Target, thioredoxin from an unclassified Streptomyces: MSTVRAITDDDFEEAVRSADRPVLVDFWAPWCGPCRAMGPILDAMAQAHEGRIDIVKVNLDESPQAAQRHGVSSIPALLLFSRGEVVTTLVGARPRTMIESAIADYL

Starting binder, a nanobody (VHH), numbered sequentially along the chain: EVQLVESGGGLVQAGGSLRLSCAASGSIANARRLGWYRQAPGKQRVVVASILGDGTITYSNSVKGRFTISRDNAKNTVYLQMNSLKPEDTAVYYCWLIDANYRAYWGQGTQVTVSS

This is the structural model for those sequences.
Amino acid sequence: MSTVRAITDDDFEEAVRSADRPVLVDFWAPWCGPCRAMGPILDAMAQAHEGRIDIVKVNLDESPQAAQRHGVSSIPALLLFSRGEVVTTLVGARPRTMIESAIADYL
Amino acid sequence: EVQLVESGGGLVQAGGSLRLSCAASGSIANARRLGWYRQAPGKQRVVVASILGDGTITYSNSVKGRFTISRDNAKNTVYLQMNSLKPEDTAVYYCWLIDANYRAYWGQGTQVTVSS
């Protein structure tokens, strides 16, 4: 059963940049209401797309480095990585259909 | 948009004190998060201290009791008072801020070096 895995800056290279499949990265913080609203949406997507993409989350309060390095200028932010490169960026809370439409080429 | 400039770093003997300042080019009064993180040589950046919009203050275990974060909204400045400094505190210290619209702003950093 796939779920959105929490990762840290220590894990980021292996979990995201070196991954064999596309990885959707959720940059969030616990005190961020719009960020928290996206949690259930991403959990459902992780289950629906198991084996095609991985979905992970990075808590900005604990792990600011990846967000800074990849130019995250606001939260929530979703960055889709494929073969180590950012191929799609979504900023702000979005409904599932908009997220899936934006990443459709990698599903 | 907000720019952040840190100052107050330098070389200090173990056991000494430094006070870091982070001057913001805009208002910090409604920030959702203000804080400091540091990057020691060869290490990842880690959060040291933060103030949330509700006033909650947190510290990492490694600095609790030695460091104090504070703010002065009239001067749009965040401070980090660092006491009882140890060589392990040697790092580049960065301030950062999340504003009322969830925008993130990152400082350029100030070097703190603690000699034994």
């Amino acid at each position: 059963m796939s779920t959105v895995r929490a990762i840290t800056d220590d894990d980021f290279e292996e979990a995201v940049r070196s991954a064999d499949r596309p990885v959707l990265v959720d940059f969030w913080a616990p005190w961020c209401g719009p960020c928290r609203a996206m949690g259930p949406i991403l959990d459902a997507m992780a289950q629906a797309h198991e084996g095609r993409i991985d979905i992970v989350k990075v808590n900005l309060d604990e792990s600011p480095q990846a967000a800074q390095r990849h130019g995250v200028s606001s939260i929530p932010a979703l960055l889709l990585f494929s073969r180590g490169e950012v191929v799609t960026t979504l900023v702000g809370a979005r409904p599932r259909t908009m997220i899936e439409s934006a990443i459709a080429d990698y599903l | 948009e907000v720019q952040l400039v840190e100052s107050g770093g330098g070389l200090v003997q173990a056991g000494g004190s430094l006070r870091l300042s982070c001057a913001a080019s805009g208002s910090i009064a409604n920030a959702r998060r203000l804080g400091w993180y540091r990057q020691a040589p060869g290490k990842q950046r880690v959060v040291v201290a933060s103030i949330l919009g509700d006033g909650t203050i947190t510290y990492s275990n490694s600095v609790k009791g030695r460091f104090t974060i504070s703010r002065d909204n009239a001067k749009n400045t965040v401070y980090l008072q660092m006491n009882s400094l140890k060589p392990e505190d040697t790092a580049v210290y960065y301030c950062w801020l999340i504003d009322a619209n969830y925008r993130a702003y990152w400082g350029q950093g100030t070097q703190v070096t603690v000699s034994s």

The site comprises the target's active-site segment W31–P34, the loops L60–E62 and V72–I75, the helix spanning P64–Q68, and D9 and D10. All structures and binding changes come from computation, not experiment. Each design is built on and compared with the reference, the best so far, initially the starting binder.

Design 1 carries I98K and A104R in CDR3, where I98 rests against target W31 and A104 forms a backbone hydrogen bond with target S73. With these replacements, the predicted interaction is undermined. No reliable pose emerges; long, charged side chains may be hard to accommodate here.

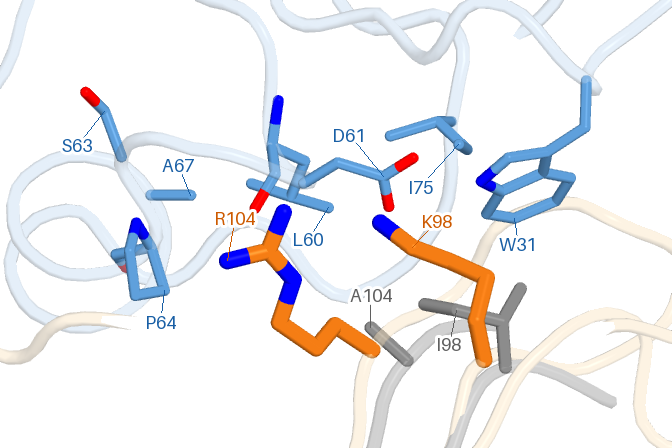
I98K and A104R overlaid on the reference pose near target W31, L60 and I75, with old side chains gray, new ones orange and target residues blue. In every panel, a dashed line is a polar contact in that particular model; the description keeps to bonds found in a majority of the models.

Design 2 makes Y102G and R103L in CDR3. Y102 contacts target W31, C32, P34 and I75, with a backbone hydrogen bond to I75, while R103 lies against target S74. Predicted binding falls below the reference. The binder is not confidently placed, plausibly because glycine removes a broad aromatic contact.

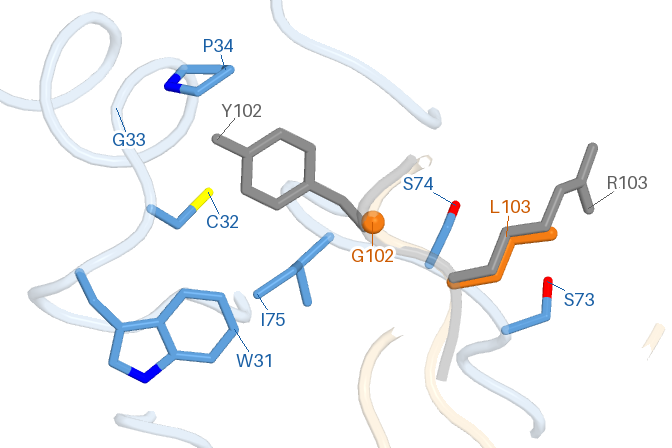
Y102G and R103L overlaid on the reference pose near target W31–P34 and S73–I75.

Design 3 combines R33V in CDR1 with G53R in CDR2. Binder R33 touches target W31 and forms a salt bridge with target D61; G53 has no persistent contact. This binder underperforms the reference in predicted binding. Its pose is uncertain, and either the removed or the added charge could be responsible.

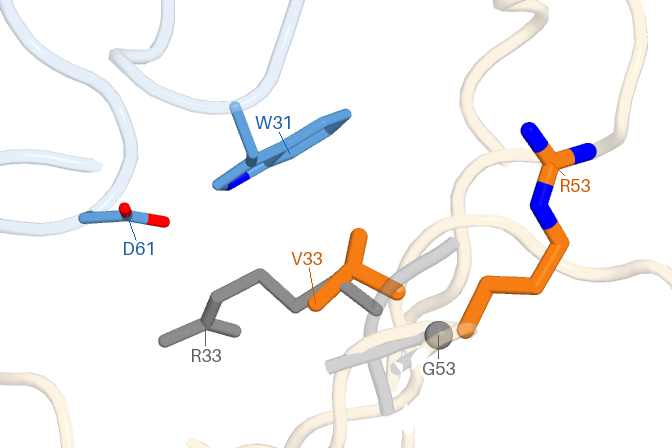
R33V and G53R with target W31 and D61.

Design 4 introduces R32H in CDR1 and Y102M, replacing two residues that contact target W31. In this variant, the binder's modelled hold is weaker. No dependable pose is found; flexible methionine may substitute poorly for the flat tyrosine ring.

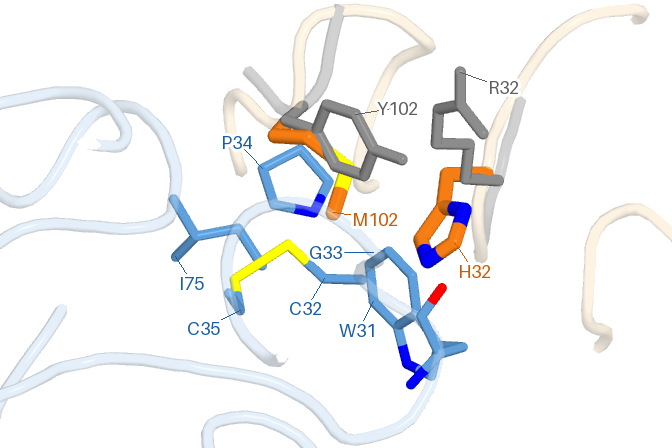
R32H and Y102M overlaid on the reference pose near target W31–C35 and I75.

Design 5 pairs Y102M with L52Y, at a CDR2 position that also touches target W31. Compared with the reference, the pair produces looser predicted binding. The pose is again unresolved, casting suspicion on the shared Y102M without isolating it.

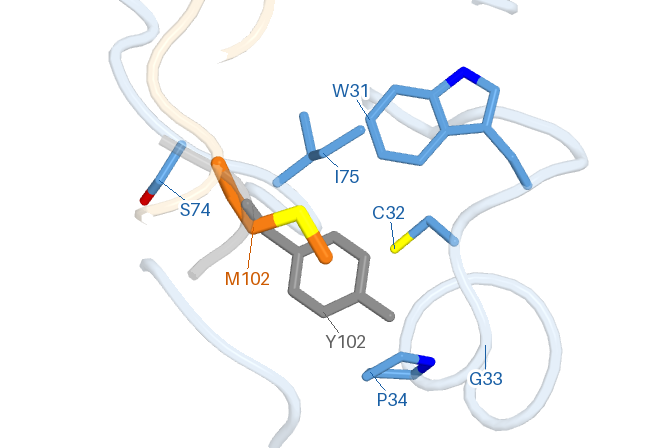
Y102M with target W31–P34, S74 and I75.

Design 6 carries R33Y and R103K, replacing the salt-bridge partner of target D61 and the arginine beside target S74. In their presence, computed binding appears diminished. Without a trustworthy pose, the cause remains open.

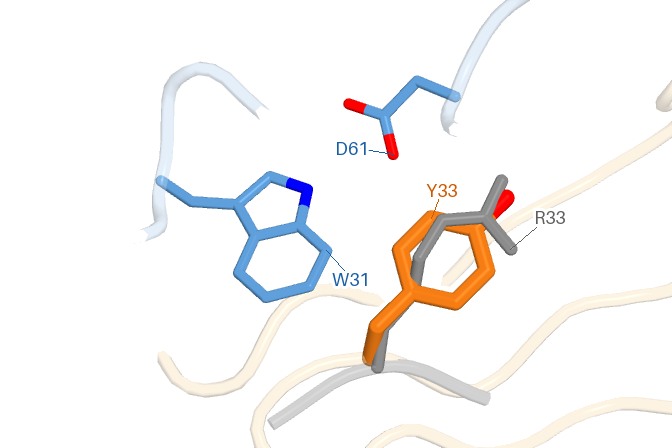
R33Y with target W31 and D61.

Design 7 makes R33I and A104I, replacing the arginine on target W31 and D61 and the alanine bonded to the target S73 backbone. Due to this pair, the predicted interaction is greatly reinforced, and the design becomes the reference. Binder I33 keeps the W31 contact without the salt bridge. I104 retains the backbone bond and packs against target L60, V72, S73 and S74, while framework V47 reaches target E62. Isoleucine probably fills nonpolar space that alanine leaves empty, although the two replacements cannot be credited separately.

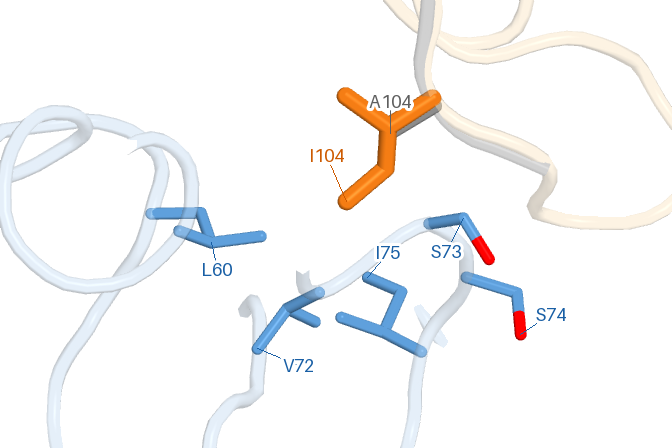
A104I with target L60 and V72–I75.

Design 8 combines R32K, L52R, Y102G and R103S. The first three original residues contact target W31, Y102 also covers target C32, P34 and I75, and R103 now only grazes target S73 and S74. Predicted binding is sharply down. Binder K32 still touches W31, but R52 merely brushes target P30 and D61, and G102 keeps only the backbone bond to I75. The lost packing around the active site apparently outweighs new contacts with target L60 and D61.

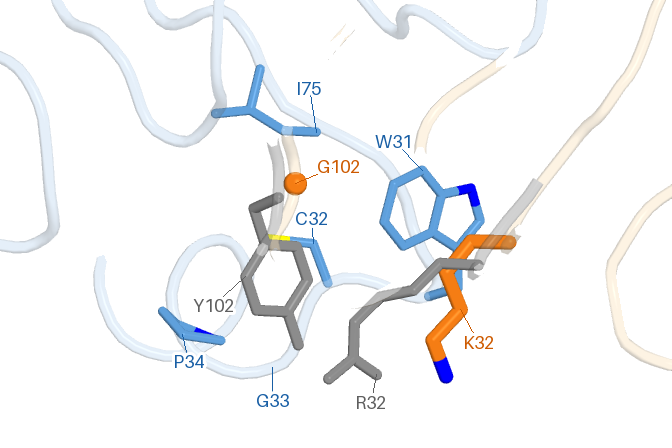
R32K and Y102G with target W31–P34 and I75.

Design 9 introduces R32Q and I98H at two positions lying against target W31. This binder falls far short of the reference in predicted binding. It has no reliable pose; a polar ring at binder position 98 may suit the tryptophan less well than an aliphatic side chain.

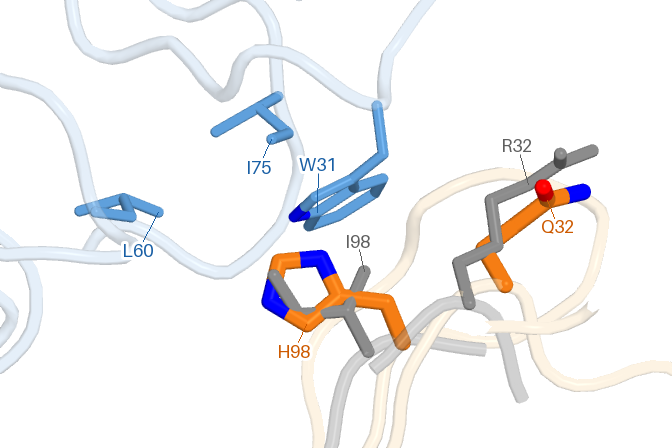
R32Q and I98H with target W31, L60 and I75.

Design 10 carries R32L and R103Q, replacing arginines that contact target W31 and skim target S73 and S74, respectively. The binder's modelled hold is much weaker. The pose is uncertain, and the former contacts do not explain so large a loss.

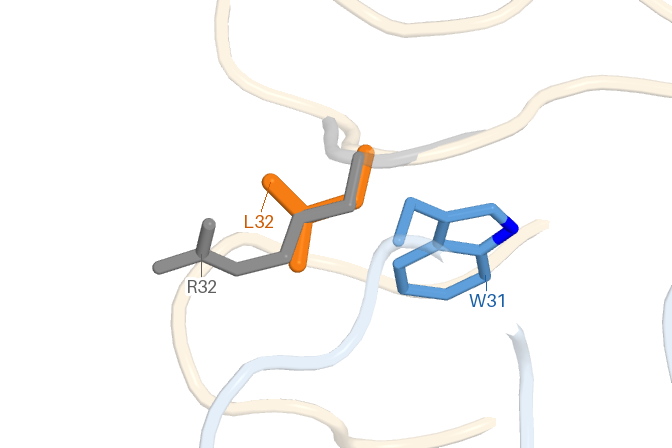
R32L with target W31.

Design 11 makes L34M in CDR1, where the leucine has no lasting target contact, and I98V, beside target W31. Compared with the reference, the pair produces tighter predicted binding, and both are carried forward. Binder M34 remains off the interface, V98 still touches W31, and framework Y37 regains contact with target P64. A small adjustment in how the binder sits may account for the gain.

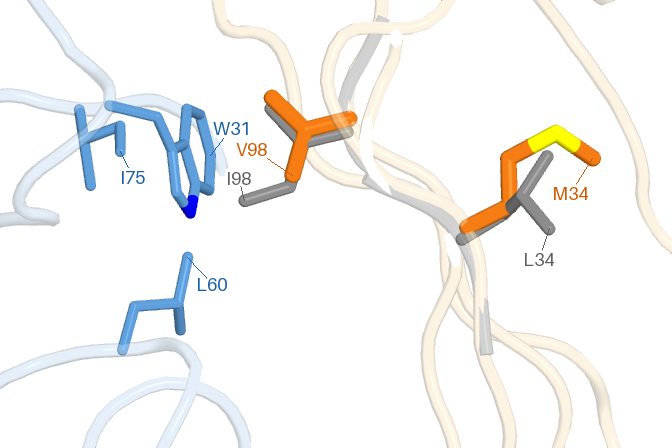
L34M and I98V with target W31, L60 and I75.

Design 12 pairs R32I, at a contact with target W31, with G53D, at a position lacking steady contact. In their presence, computed binding appears essentially unaffected, and the reference stands. Binder I32 preserves the W31 contact and D53 makes none, suggesting that this contact needs no positive charge. Framework W106 gains packing on target A67 and a hydrogen bond to the target V72 backbone, without evident benefit.

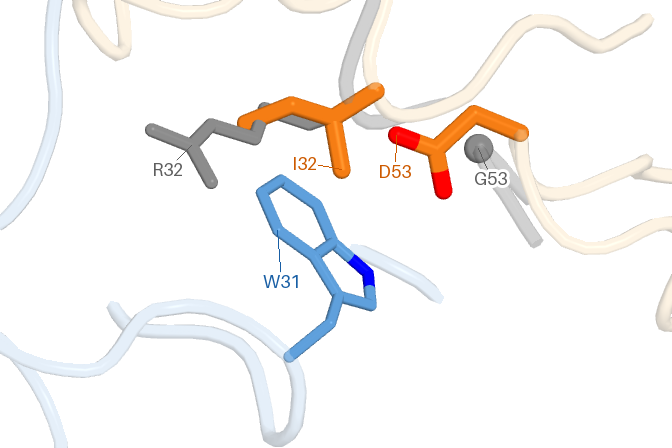
R32I and G53D with target W31.

Design 13 repeats R32I and G53D and adds A31I and I33M in CDR1. Binder R32 and I33 touch target W31, whereas A31 and G53 have no regular contact. With all four, the predicted interaction is reinforced, and this becomes the reference. Binder I32 and M33 both meet W31, I31 and D53 stay clear of the target, W106 gains the same contacts as in design 12, and I104 loses target L60. The comparison with design 12 points to A31I, I33M or both; methionine may mould better to the tryptophan ring.

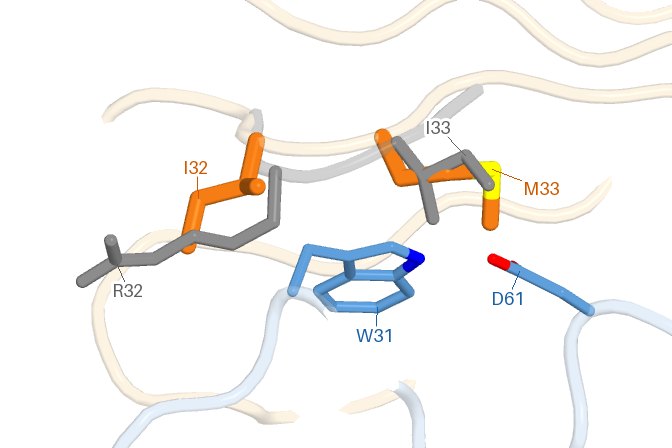
R32I and I33M with target W31 and D61.

Design 14 combines I32D, L52M, Y102A and R103N. Binder I32 and L52 contact target W31, Y102 covers target C32, P34 and I75, and R103 lightly touches target S73 and S74. Predicted binding drops steeply. No convincing pose results; an acid beside the tryptophan and removal of the tyrosine ring are both plausible causes.

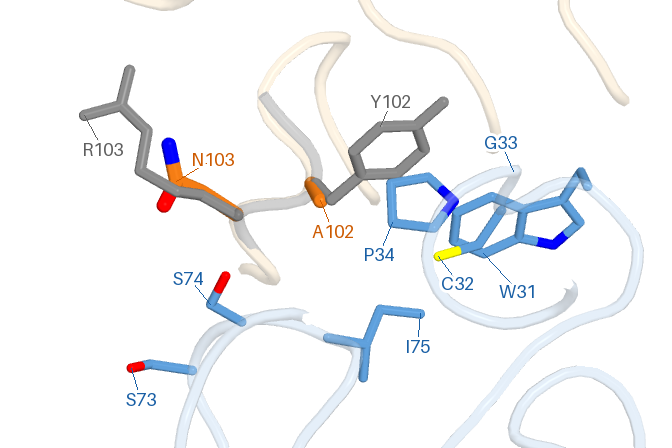
Y102A and R103N with target W31–P34 and S73–I75.

Design 15 carries L52M, W96N, V98I and Y102S. Binder L52 and V98 touch target W31, W96 in CDR3 rests on target L60, and Y102 lies over target C32, P34 and I75. This binder greatly underperforms the reference in predicted binding. Its placement is unresolved, perhaps because two aromatic contacts give way to small polar residues.

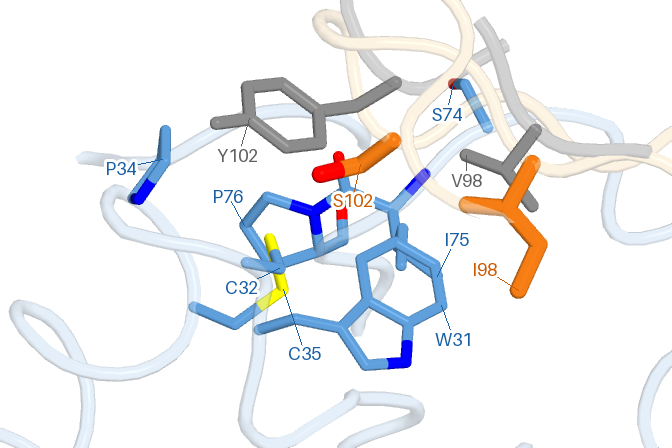
V98I and Y102S overlaid on the reference pose near target W31, C32, P34 and I75.

Design 16 makes I32M, W96F, V98T and I104L. Binder I32 and V98 contact target W31, W96 contacts target L60, and I104 lies along target V72–S74. The binder's modelled hold is far weaker. T98 keeps W31, and L104 keeps its backbone bond while adding L60 and I75. However, binder M32 and F96 lose steady contact, and W106 loses target A67 and V72. These losses probably outweigh the broader packing at position 104.

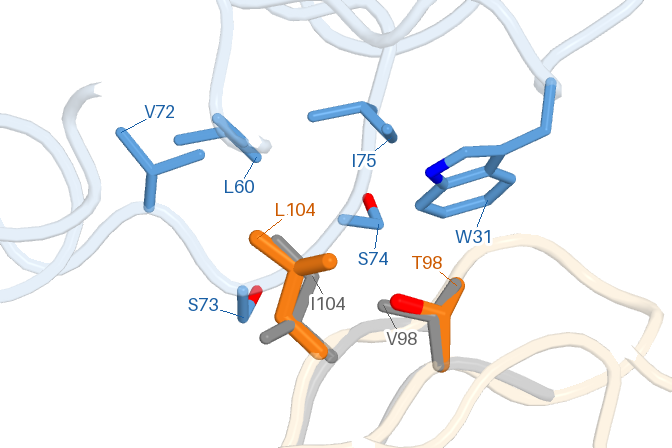
V98T and I104L with target W31, L60 and V72–I75.

The best overall is design 13, carrying A31I, R32I, R33M, L34M, G53D, I98V and A104I. It is predicted to bind far better than the starting binder, with moderate confidence in its interface.

Final sequence: EVQLVESGGGLVQAGGSLRLSCAASGSIANIIMMGWYRQAPGKQRVVVASILDDGTITYSNSVKGRFTISRDNAKNTVYLQMNSLKPEDTAVYYCWLVDANYRIYWGQGTQVTVSS

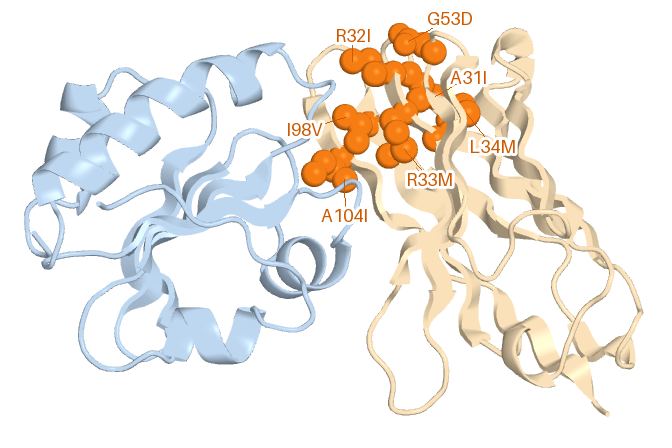
The final complex, with the target pale blue, the binder pale orange and side chains differing from the start as orange spheres.

The predictions favor a nonpolar surround for target W31, supplied by binder I32, M33, L52 and V98, and do not require a salt bridge to target D61. Along the target's V72–I75 loop, they favor backbone hydrogen bonds from binder positions 102 and 104, with tyrosine at 102 covering target C32 and P34 and branched, hydrophobic isoleucine at 104. Binder W96 supplies a large aromatic contact with target L60. Framework Y37, Q44, R45, V47 and W106, never varied, add packing and hydrogen bonds around the target's P64–Q68 helix.

Every design replacing Y102, W96, L52 or R103 fares worse in prediction, as do those placing polar or charged residues at 98 or arginine at 104. These changes are best avoided, though each is tested only alongside others, so their individual costs remain uncertain.